# Substitutions in a nanobody designed against RecR

The target was the recombination protein RecR from an Elusimicrobiota bacterium. RecR proteins take part in bacterial DNA repair by homologous recombination. The site consisted mostly of loops, together with a few strand residues and a short stretch of helix.

Target sequence: MKSKVLDILAQALRYSFPHVGPRQAERMALKLLVLREEEFNHLTDSMTQARRRITRCDLCQDLTESKRCKICANPERNHGVVCVVENPQDVEAIEASRSYFGLYHVLHGSLEPKMETGLAGPGGLTLESLWTRLEGDPLIQEVILALDYDTRGELTSLYLTREIKKNFPSLKLTRIGGGLPFGGEVLYMDPATLRQALQARIDLNRQADKAEIGA

Starting nanobody (VHH, 122 residues): QVQLQESGGGLVQAGGSLRLSCAASGNTSSIYYMGWYRQAPGKEREFVAGIWLNGNAFYADSVKGRFTISRDNAKNTVYLQMNSLKPEDTAVYYCAVGDVFSPPRGGGLDYWGQGTQVTVSS

The two are predicted to dock like this:
């Protein structure tokens, strides 16, 4: 079927959701058009309610129904350590491991590896909120990078490592690792593996030139 | 490893005050959490108060408003100021420390002090 209205809908779906190709976006668009009215209204009402009621935590950028998420609002958590993750689901995975009791920062994205796009820049407002947080709270003592072990996660980790060492040289900077396979995603790791990776986190300050420590 | 030295226990009348101290020595760079626990005769050890490296403190309900935990990071020392003491506060008080992975209120902490006796007479 040729239709500009259908093409616009399919294109909107393709560019709104990750990992959706042109064929899948078209199938989604066609399915939306044949839903019963009750089903379509339920879907659109659900989308509207979620958008209206869910916001970003004013400290960590995780999704929450309140100004500050339950983790950041919990005084029994270790507020001196911030674990940087790509997605809200990564927070849920690490929480399920019951091995980490600090706070989080959610990036909602990662850096792209393409040079013609100016990859030196941050992936959006979430990185700016991280800088503001680190500048504004001198009691933060460690940042843990808990990004996926894939090309985008590695690039993001390298960028964050460079910027944090440059602008916050007294912060302890570590990355989860120690046995995580390349291509591993934090979201899909079992609790025991996540616990070991957090315990065996790699000190990124010591992987820098040792002369920097002695200056 | 880490060595913990507790001090400040003793005998006190109900309504009185005591201040406990616990100094950590050895490899103290891994210490994020410091806590106080107590064990009365015939009872299980229970959490009293905990404090994170950044100064965030929290307490068991039974001691809130009467006890204050604090720490001096330069001295690697944690303190417990106990006011308005009651006979039911009588116990051996233990200091314990942990890393960033320590659960709030403790459990599986790696390093413990020997304990100091606190006795509150009526």
């Amino acid at each position: 079927m040729k239709s500009k209205v259908l093409d616009i809908l399919a294109q909107a779906l393709r560019y709104s959701f990750p990992h959706v190709g042109p064929r899948q976006a078209e199938r989604m668009a066609l399915k939306l058009l044949v839903l019963r009215e009750e089903e379509f209204n339920h879907l659109t009402d659900s989308m509207t309610q979620a958008r209206r009621r869910i916001t970003r935590c004013d400290l960590c950028q995780d999704l929450t129904e309140s100004k500050r998420c339950k983790i950041c609002a919990n005084p029994e958590r270790n507020h001196g350590v911030v674990c940087v993750v790509e997605n809200p689901q990564d927070v849920e995975a690490i929480e399920a491991s019951r091995s980490y009791f600090g706070l989080y920062h959610v990036l909602h994205g990662s850096l792209e590896p393409k040079m013609e796009t100016g990859l030196a820049g941050p992936g959006g407002l979430t990185l700016e909120s991280l800088w503001t947080r680190l500048e504004g709270d001198p009691l933060i003592q460690e940042v843990i990078l808990a990004l996926d072990y894939d090309t985008r996660g590695e690039l993001t980790s390298l960028y964050l490592t460079r910027e944090i060492k440059k602008n916050f040289p007294s912060l302890k900077l570590t990355r989860i690792g120690g046995g995580l396979p390349f291509g591993g995603e934090v979201l899909y790791m079992d609790p025991a593996t996540l616990r070991q990776a957090l315990q065996a986190r790699i000190d990124l300050n010591r992987q820098a030139d040792k002369a920097e420590i002695g200056a | 490893q880490v060595q913990l030295q507790e001090s400040g226990g003793g005998l006190v009348q109900a309504g009185g005050s005591l201040r406990l101290s616990c100094a950590a020595s050895g490899n103290t760079s891994s210490i994020y959490y410091m806590g106080w626990y107590r064990q009365a005769p015939g009872k299980e050890r229970e959490f009293v108060a905990g404090i994170w490296l950044n100064g965030n403190a929290f307490y068991a309900d039974s001691v809130k408003g009467r006890f204050t935990i604090s720490r001096d990071n330069a001295k690697n020392t944690v303190y417990l100021q106990m006011n308005s003491l009651k006979p039911e506060d009588t116990a051996v008080y233990y200091c314990a420390v942990g890393d960033v992975f320590s659960p709030p209120r403790g459990g599986g902490l790696d390093y413990w002090g020997q304990g100091t006796q606190v006795t509150v007479s009526s």

Residues are numbered sequentially along each chain, not by an antibody scheme. Nothing was measured: every structure and outcome described here was predicted by computation.

In the starting design, Y32 of the binder's CDR1 lay against target V81 and hydrogen-bonded to target E142. In CDR2, W52 hydrogen-bonded to the backbone of target E76 and rested on N78, while binder L53, N54 and F58 met target Q141, G80 and E76, respectively. In CDR3, V100 touched target V81, and binder F101 sat among target S99, L198, Q199 and R201. Binder P103 and P104 lay against the target's own F101, and P104 also reached target E76, with which binder R105 formed a salt bridge.

Each mutant was made from the best design so far, called the reference, and compared with it. Substitutions always refer to the binder.

## 1. L53E and F58L

With L53E and F58L together in CDR2, predicted affinity was lower. L53 had packed against target Q141, and F58 against target E76. The mutant could not be placed reliably on RecR, so its contacts were unknown. Either the added charge or the loss of the aromatic ring may have been responsible. The starting design remained the reference.

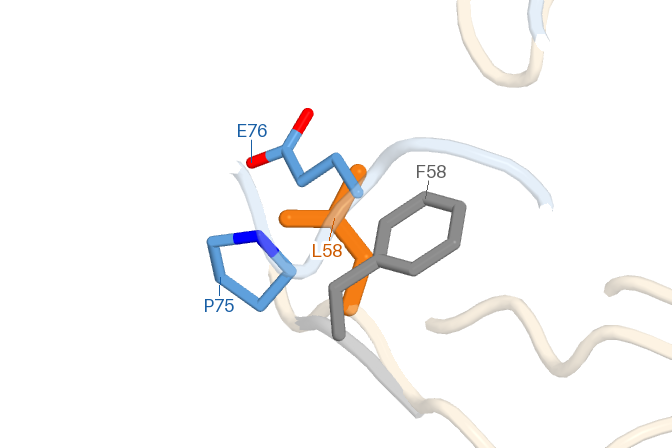
F58L near target P75 and E76, with the mutant laid onto the reference pose, the old side chain gray, the new one orange and target residues blue. In every panel, a dashed line is a polar contact in that particular model; the text counts only contacts that most of the models share.

## 2. Y32R

The CDR1 substitution Y32R was predicted to impair binding. Tyrosine had offered a ring to target V81 and a hydrogen bond to target E142. Although arginine can pair with glutamate in principle, no dependable pose emerged. A flexible, charged chain was probably a poor replacement for the ring, and Y32 was retained.

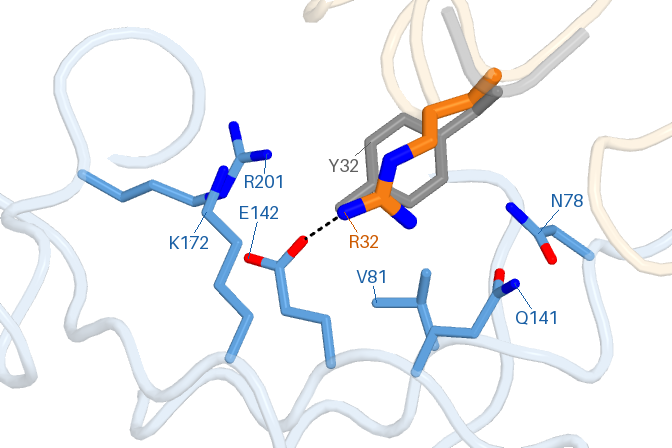
Y32R among target residues including V81, E142 and K172.

## 3. N56Y and F101L

Combining N56Y in CDR2 with F101L in CDR3 lowered predicted affinity. N56 had only grazed target R77 and H79, whereas binder F101 had nestled against target S99, L198, Q199 and R201. Leucine may have filled that space less well, or tyrosine may have crowded the target loop. The mutant's position was too uncertain to tell, and neither substitution was kept.

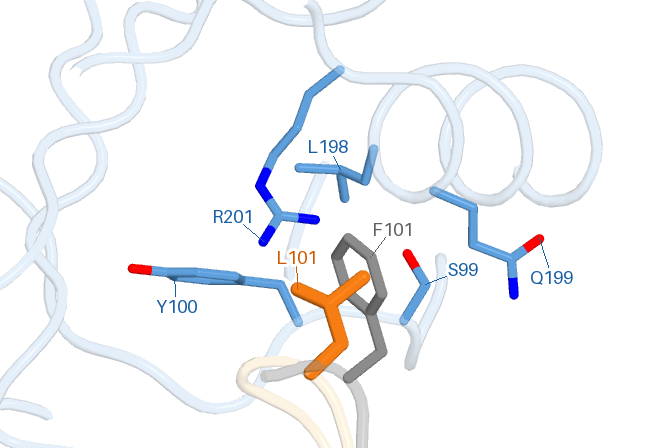
Binder F101L beside target S99, Y100, L198, Q199 and R201.

## 4. L53I

L53I in CDR2 left predicted affinity about the same. Isoleucine, which branches closer to the backbone than leucine, kept only a faint contact with target Q141. Meanwhile binder W52 gained a hydrogen bond to the backbone of target R77, and binder N54 packed against target L139. These changes may have offset one another. The reference did not change.

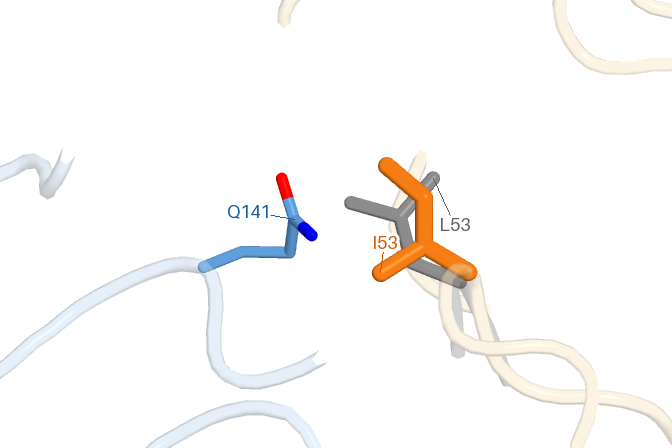
L53I next to target Q141.

## 5. P103E

P103E in CDR3 was predicted to improve binding. Glutamate lay against target F101, as proline had. Elsewhere, binder N56 gained a hydrogen bond to the backbone of target P75, and binder V100 a backbone hydrogen bond to target N78, while binder Y32 lost its bond to target E142. Removing proline's constraint may have let the loops settle differently. This mutant became the reference.

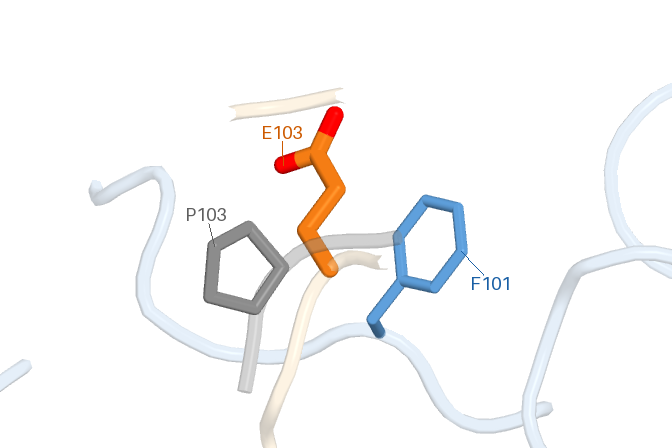
P103E next to target F101.

## 6. F58Q and P104Y

Predicted affinity was much lower with F58Q in CDR2 and P104Y in CDR3. In the reference, F58 rested on target E76 and P104 on target F101; the mutant had no trustworthy pose. It gave up both an aromatic surface and a backbone constraint, and the two effects could not be separated. The pair was discarded.

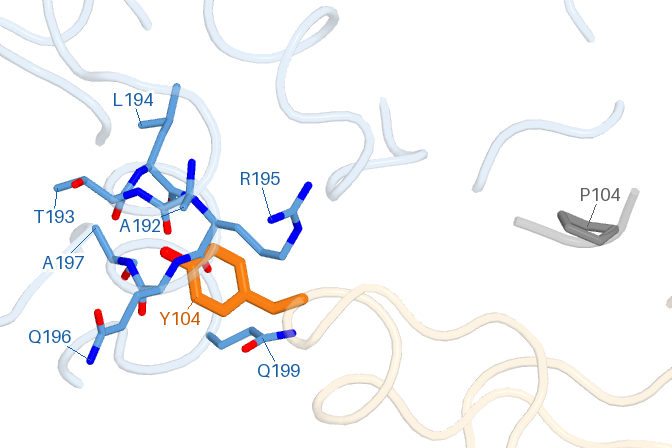
P104Y with target residues including R195, Q196 and Q199, the mutant laid onto the reference pose.

## 7. G106S

G106S in CDR3 lowered predicted affinity and was not kept. Neither glycine nor serine touched the target consistently, and binder F101 even gained packing against target Q199, so the contacts did not explain the result. One possibility is that the loop used a backbone conformation that glycine adopts more easily.

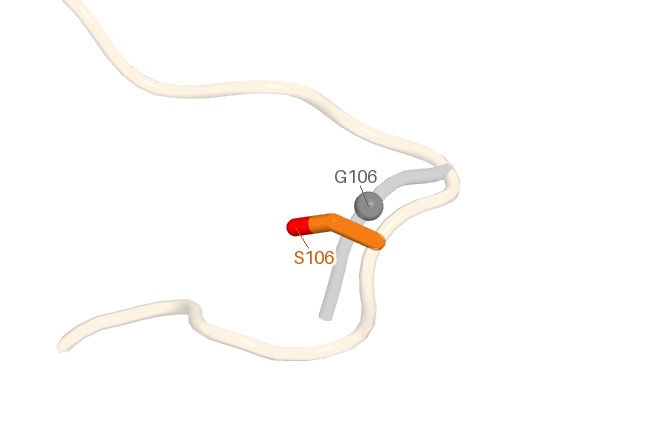
G106S, with no target residue near enough to be drawn.

## 8. N54G

With N54G in CDR2, predicted affinity was higher. Asparagine had packed against target Q141, whereas glycine only brushed target L139 and Q141. Nearby, binder N56 gained hydrogen bonds to the backbone of target R77 and H79. Binder Y32 also bonded to target K172, although binder V100 lost its bond to target N78.

Small and flexible, glycine may have allowed CDR2 to fit the target loop more closely. A residue can thus matter through the way it positions its neighbours. N54G joined P103E in the reference.

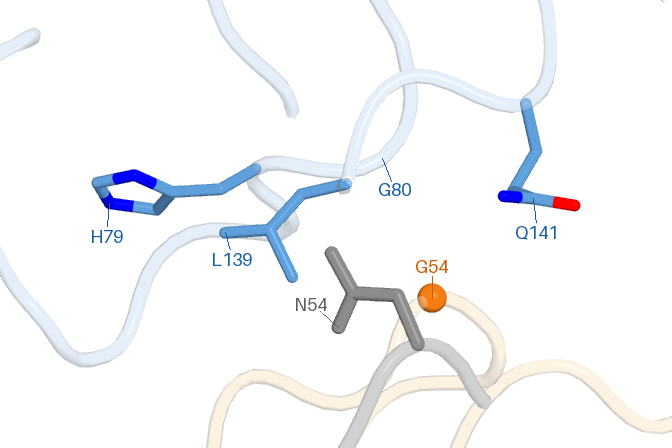
N54G near target H79, G80, L139 and Q141.

## 9. F58L and E103D

F58L in CDR2 and E103D in CDR3 were together predicted to impair binding severely. F58 had covered target P75 and E76, but leucine reached only E76. By now E103 formed a salt bridge with target R98; aspartate, shorter by a methylene group, lacked it and kept just the contact with target F101.

Binder P104 and R105 also lost packing against target F101 and E76, respectively, while binder Y32 and L53 gained it against target V81 and Q141. Shortening either side chain could have caused the decline, and both substitutions were dropped.

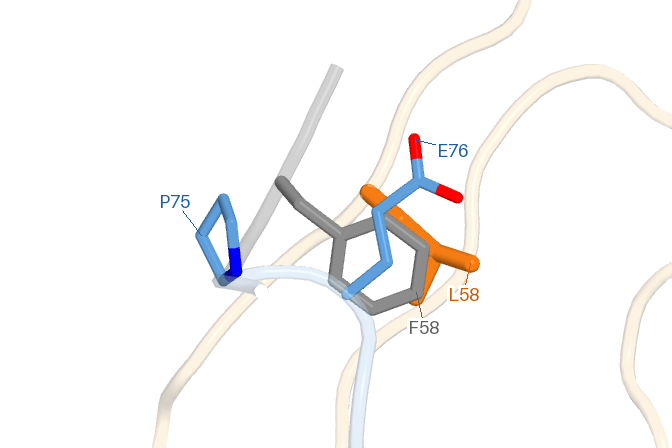
F58L beside target P75 and E76.

## 10. E103W

E103W in CDR3 gave lower predicted affinity. Tryptophan spread over target R98, Y100 and F101 but could not form the salt bridge with R98. Binder Y32 also lost its bond to target K172, and binder F101 its packing against target Q199. Charge pairing appeared to be worth more here than a broader contact surface, and E103 stayed.

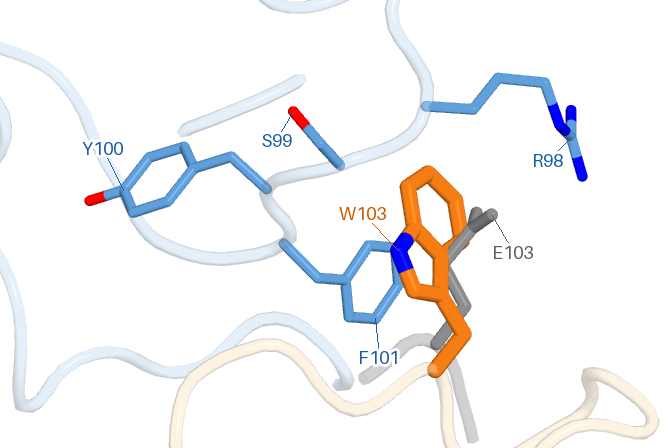
E103W with target R98, S99, Y100 and F101.

## 11. F58Y

F58Y in CDR2 made little difference to predicted affinity. Tyrosine still rested on target E76, though no longer on P75. Binder P104 gained contact with target E76, and binder Y32 lost its bond to target K172. The position seemed to tolerate a hydroxyl group on the ring without benefiting from it, and the reference kept F58.

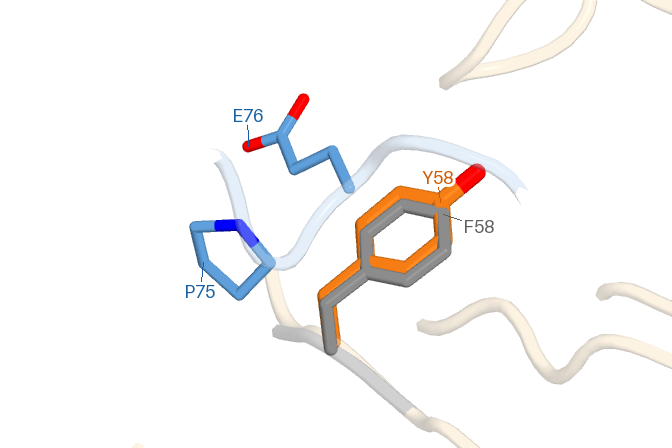
F58Y beside target P75 and E76.

## 12. P104S

The CDR3 substitution P104S was predicted to impair binding. Proline had lain against target F101, but serine made no consistent contact with RecR, and the nanobody adopted a different pose. Proline's ring may have both supplied a nonpolar surface and held the loop in shape. P104 was retained.

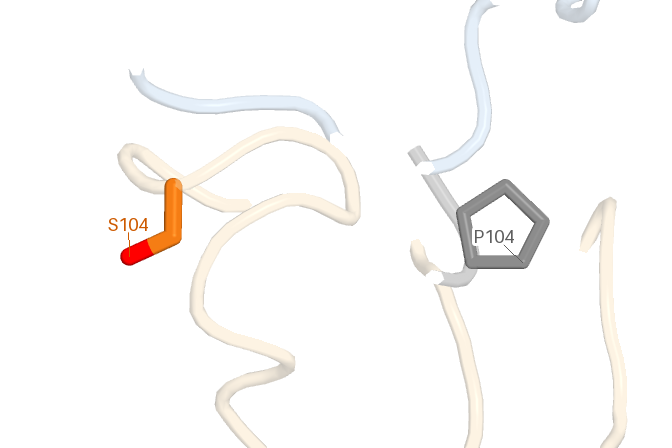
P104S, with the reference binder laid onto the new pose and no target residue near enough to be drawn.

## 13. V100P

Predicted affinity was essentially unchanged by V100P in CDR3. Valine's packing against target V81 gave way to a backbone hydrogen bond with target N78, and binder F101 lost its packing against target Q199. The exchange appeared roughly even, suggesting that either compact, nonpolar residue could serve. The reference kept valine.

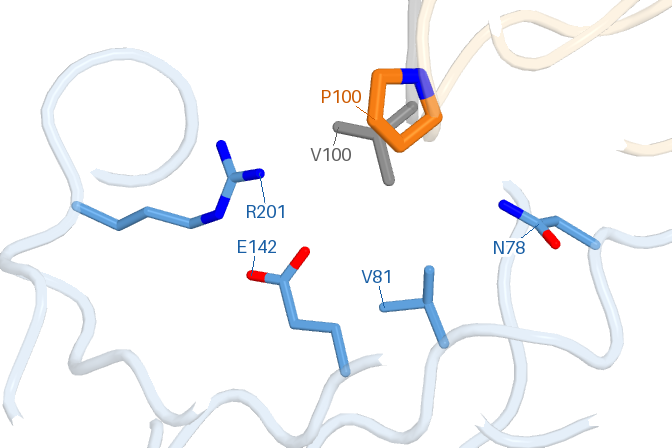
V100P among target N78, V81, E142 and R201.

## 14. W52R

W52R in CDR2 made predicted affinity much lower. Tryptophan had hydrogen-bonded to the backbone of target E76 while lying against R77 and N78, and without it no reliable pose was found. Arginine can also donate hydrogen bonds, so the loss probably reflected the indole's shape, which holds a donor on the edge of a broad, rigid surface. W52 stayed.

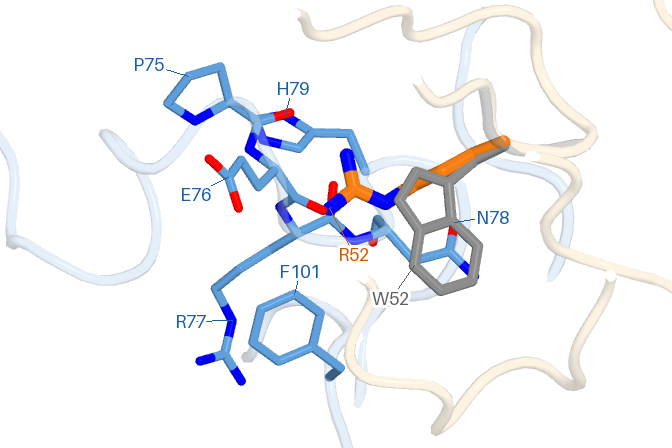
W52R with target P75 to H79 and F101, the mutant laid onto the reference pose.

## 15. N56S

N56S in CDR2 was predicted to impair binding. Asparagine had hydrogen-bonded to the backbone of target P75, R77 and H79 and packed against H79. Serine merely skimmed target P75, H79 and L139, presumably lacking the amide's reach and bonding capacity.

Binder W52 and V100 gained hydrogen bonds with target R77 and N78, respectively, but V100 lost its packing against target V81, and binder Y32 its bond to target K172. The substitution was not carried forward.

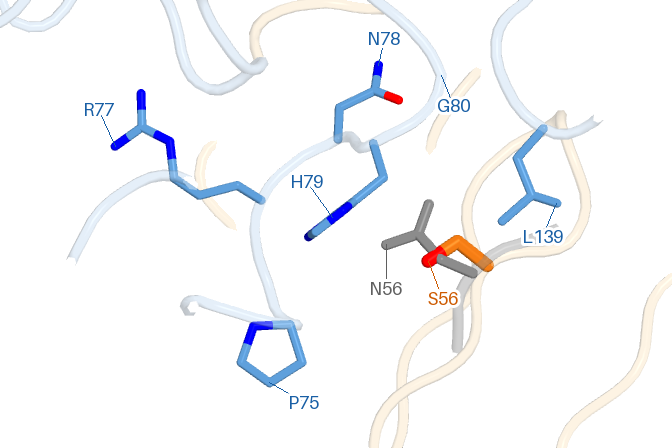
N56S near target residues including P75, R77, H79 and L139.

## 16. Y32F and G54L

With Y32F in CDR1 and G54L in CDR2, predicted affinity was far lower. Phenylalanine lacked the hydroxyl group likely used to bond to target K172, and leucine added bulk where glycine had lightly touched target L139 and Q141. Leucine may have undone the fit that glycine allowed, but the mutant's placement was uncertain and neither substitution was tested alone. The reference stood.

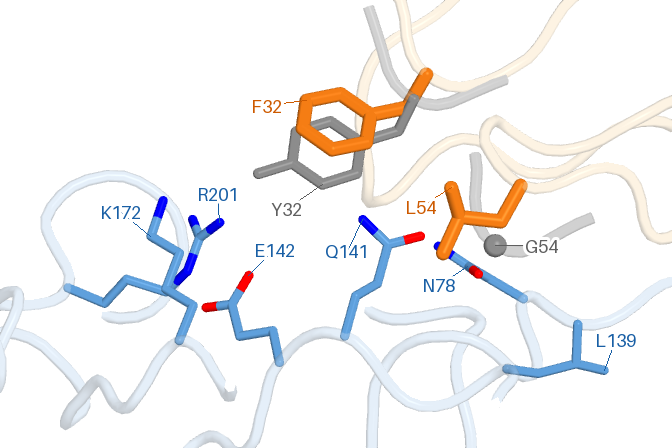
Y32F and G54L with target residues including L139, Q141 and K172.

## 17. P104L

P104L in CDR3 was predicted to impair binding greatly. The nanobody took up another pose, in which leucine met target L111, G121, P122 and Y159 in place of proline's partner, target F101. Since a small polar residue and a larger nonpolar one had each changed the pose, proline's backbone geometry probably mattered more than hydrophobicity alone. P104 was again retained.

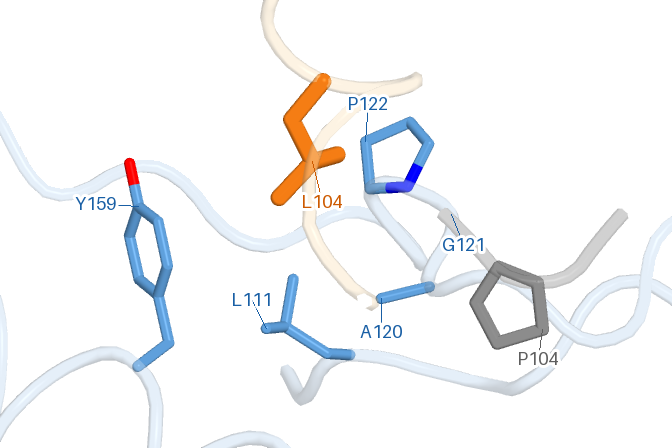
P104L with target L111, A120, G121, P122 and Y159, the reference binder laid onto the new pose.

## 18. Y32W and R105V

Y32W in CDR1 together with R105V in CDR3 gave higher predicted affinity. Tryptophan exchanged tyrosine's hydrogen bond to target K172 for packing against target G80, Q141 and E142. Valine scarcely reached target E76, with which arginine had both packed and formed a salt bridge. Binder W52 gained a hydrogen bond to the backbone of target R77, and binder V100 regained its backbone bond to target N78.

The larger ring may have outweighed the lost salt bridge, or valine may have helped CDR3 settle, but only the pair could be credited. Both substitutions were kept.

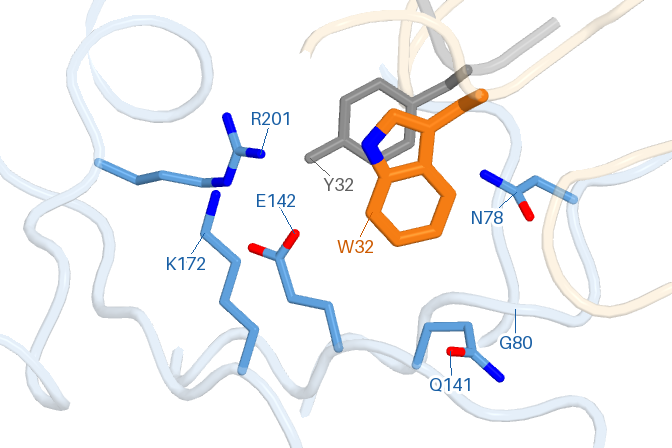
Y32W among target residues including G80, Q141, E142 and K172.

## The resulting design

The best design carried Y32W, N54G, P103E and R105V. Its predicted affinity was much higher than that of the starting nanobody, and its interface was modelled with confidence.

Final sequence: QVQLQESGGGLVQAGGSLRLSCAASGNTSSIWYMGWYRQAPGKEREFVAGIWLGGNAFYADSVKGRFTISRDNAKNTVYLQMNSLKPEDTAVYYCAVGDVFSEPVGGGLDYWGQGTQVTVSS

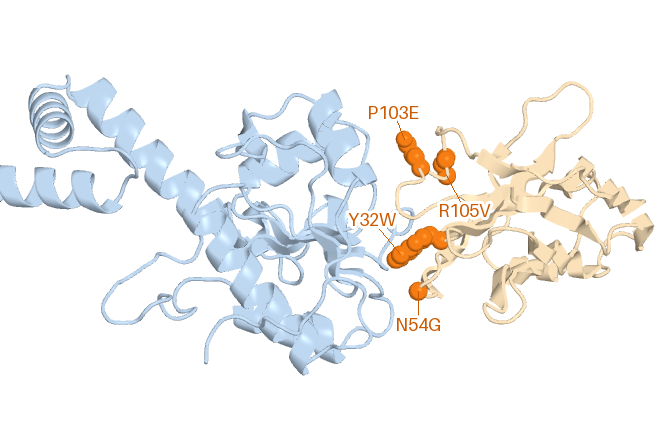
The whole final complex, with RecR pale blue, the nanobody pale orange and the side chains that differ from the start as orange spheres.

## What the predictions favored at this site

The predictions favored a CDR2 that gripped the target loop from P75 to H79, largely through that loop's backbone. This called for tryptophan at binder position 52, asparagine at 56 and glycine at 54, which seemed to help its neighbours fit. At position 58, against target E76, phenylalanine and tyrosine served about equally well.

In CDR3, they favored glutamate at 103 to pair with target R98, and proline at 104 and glycine at 106, probably for loop shape. Position 100 accepted valine or proline. Binder F101 supplied an aromatic ring that finally lay among target Y100, I144, L198, Q199 and R201, although it was never varied alone. In CDR1, tryptophan at 32 was favored in combination with valine at 105, so the salt bridge to target E76 was dispensable in that setting.

The single substitutions to avoid, according to the predictions, were arginine at 32 or 52, serine at 56 or 106, tryptophan at 103, and serine or leucine at 104. Nonaromatic residues at 58 or 101, leucine at 54 and aspartate at 103 were also suspect, though each was tried only as part of a pair.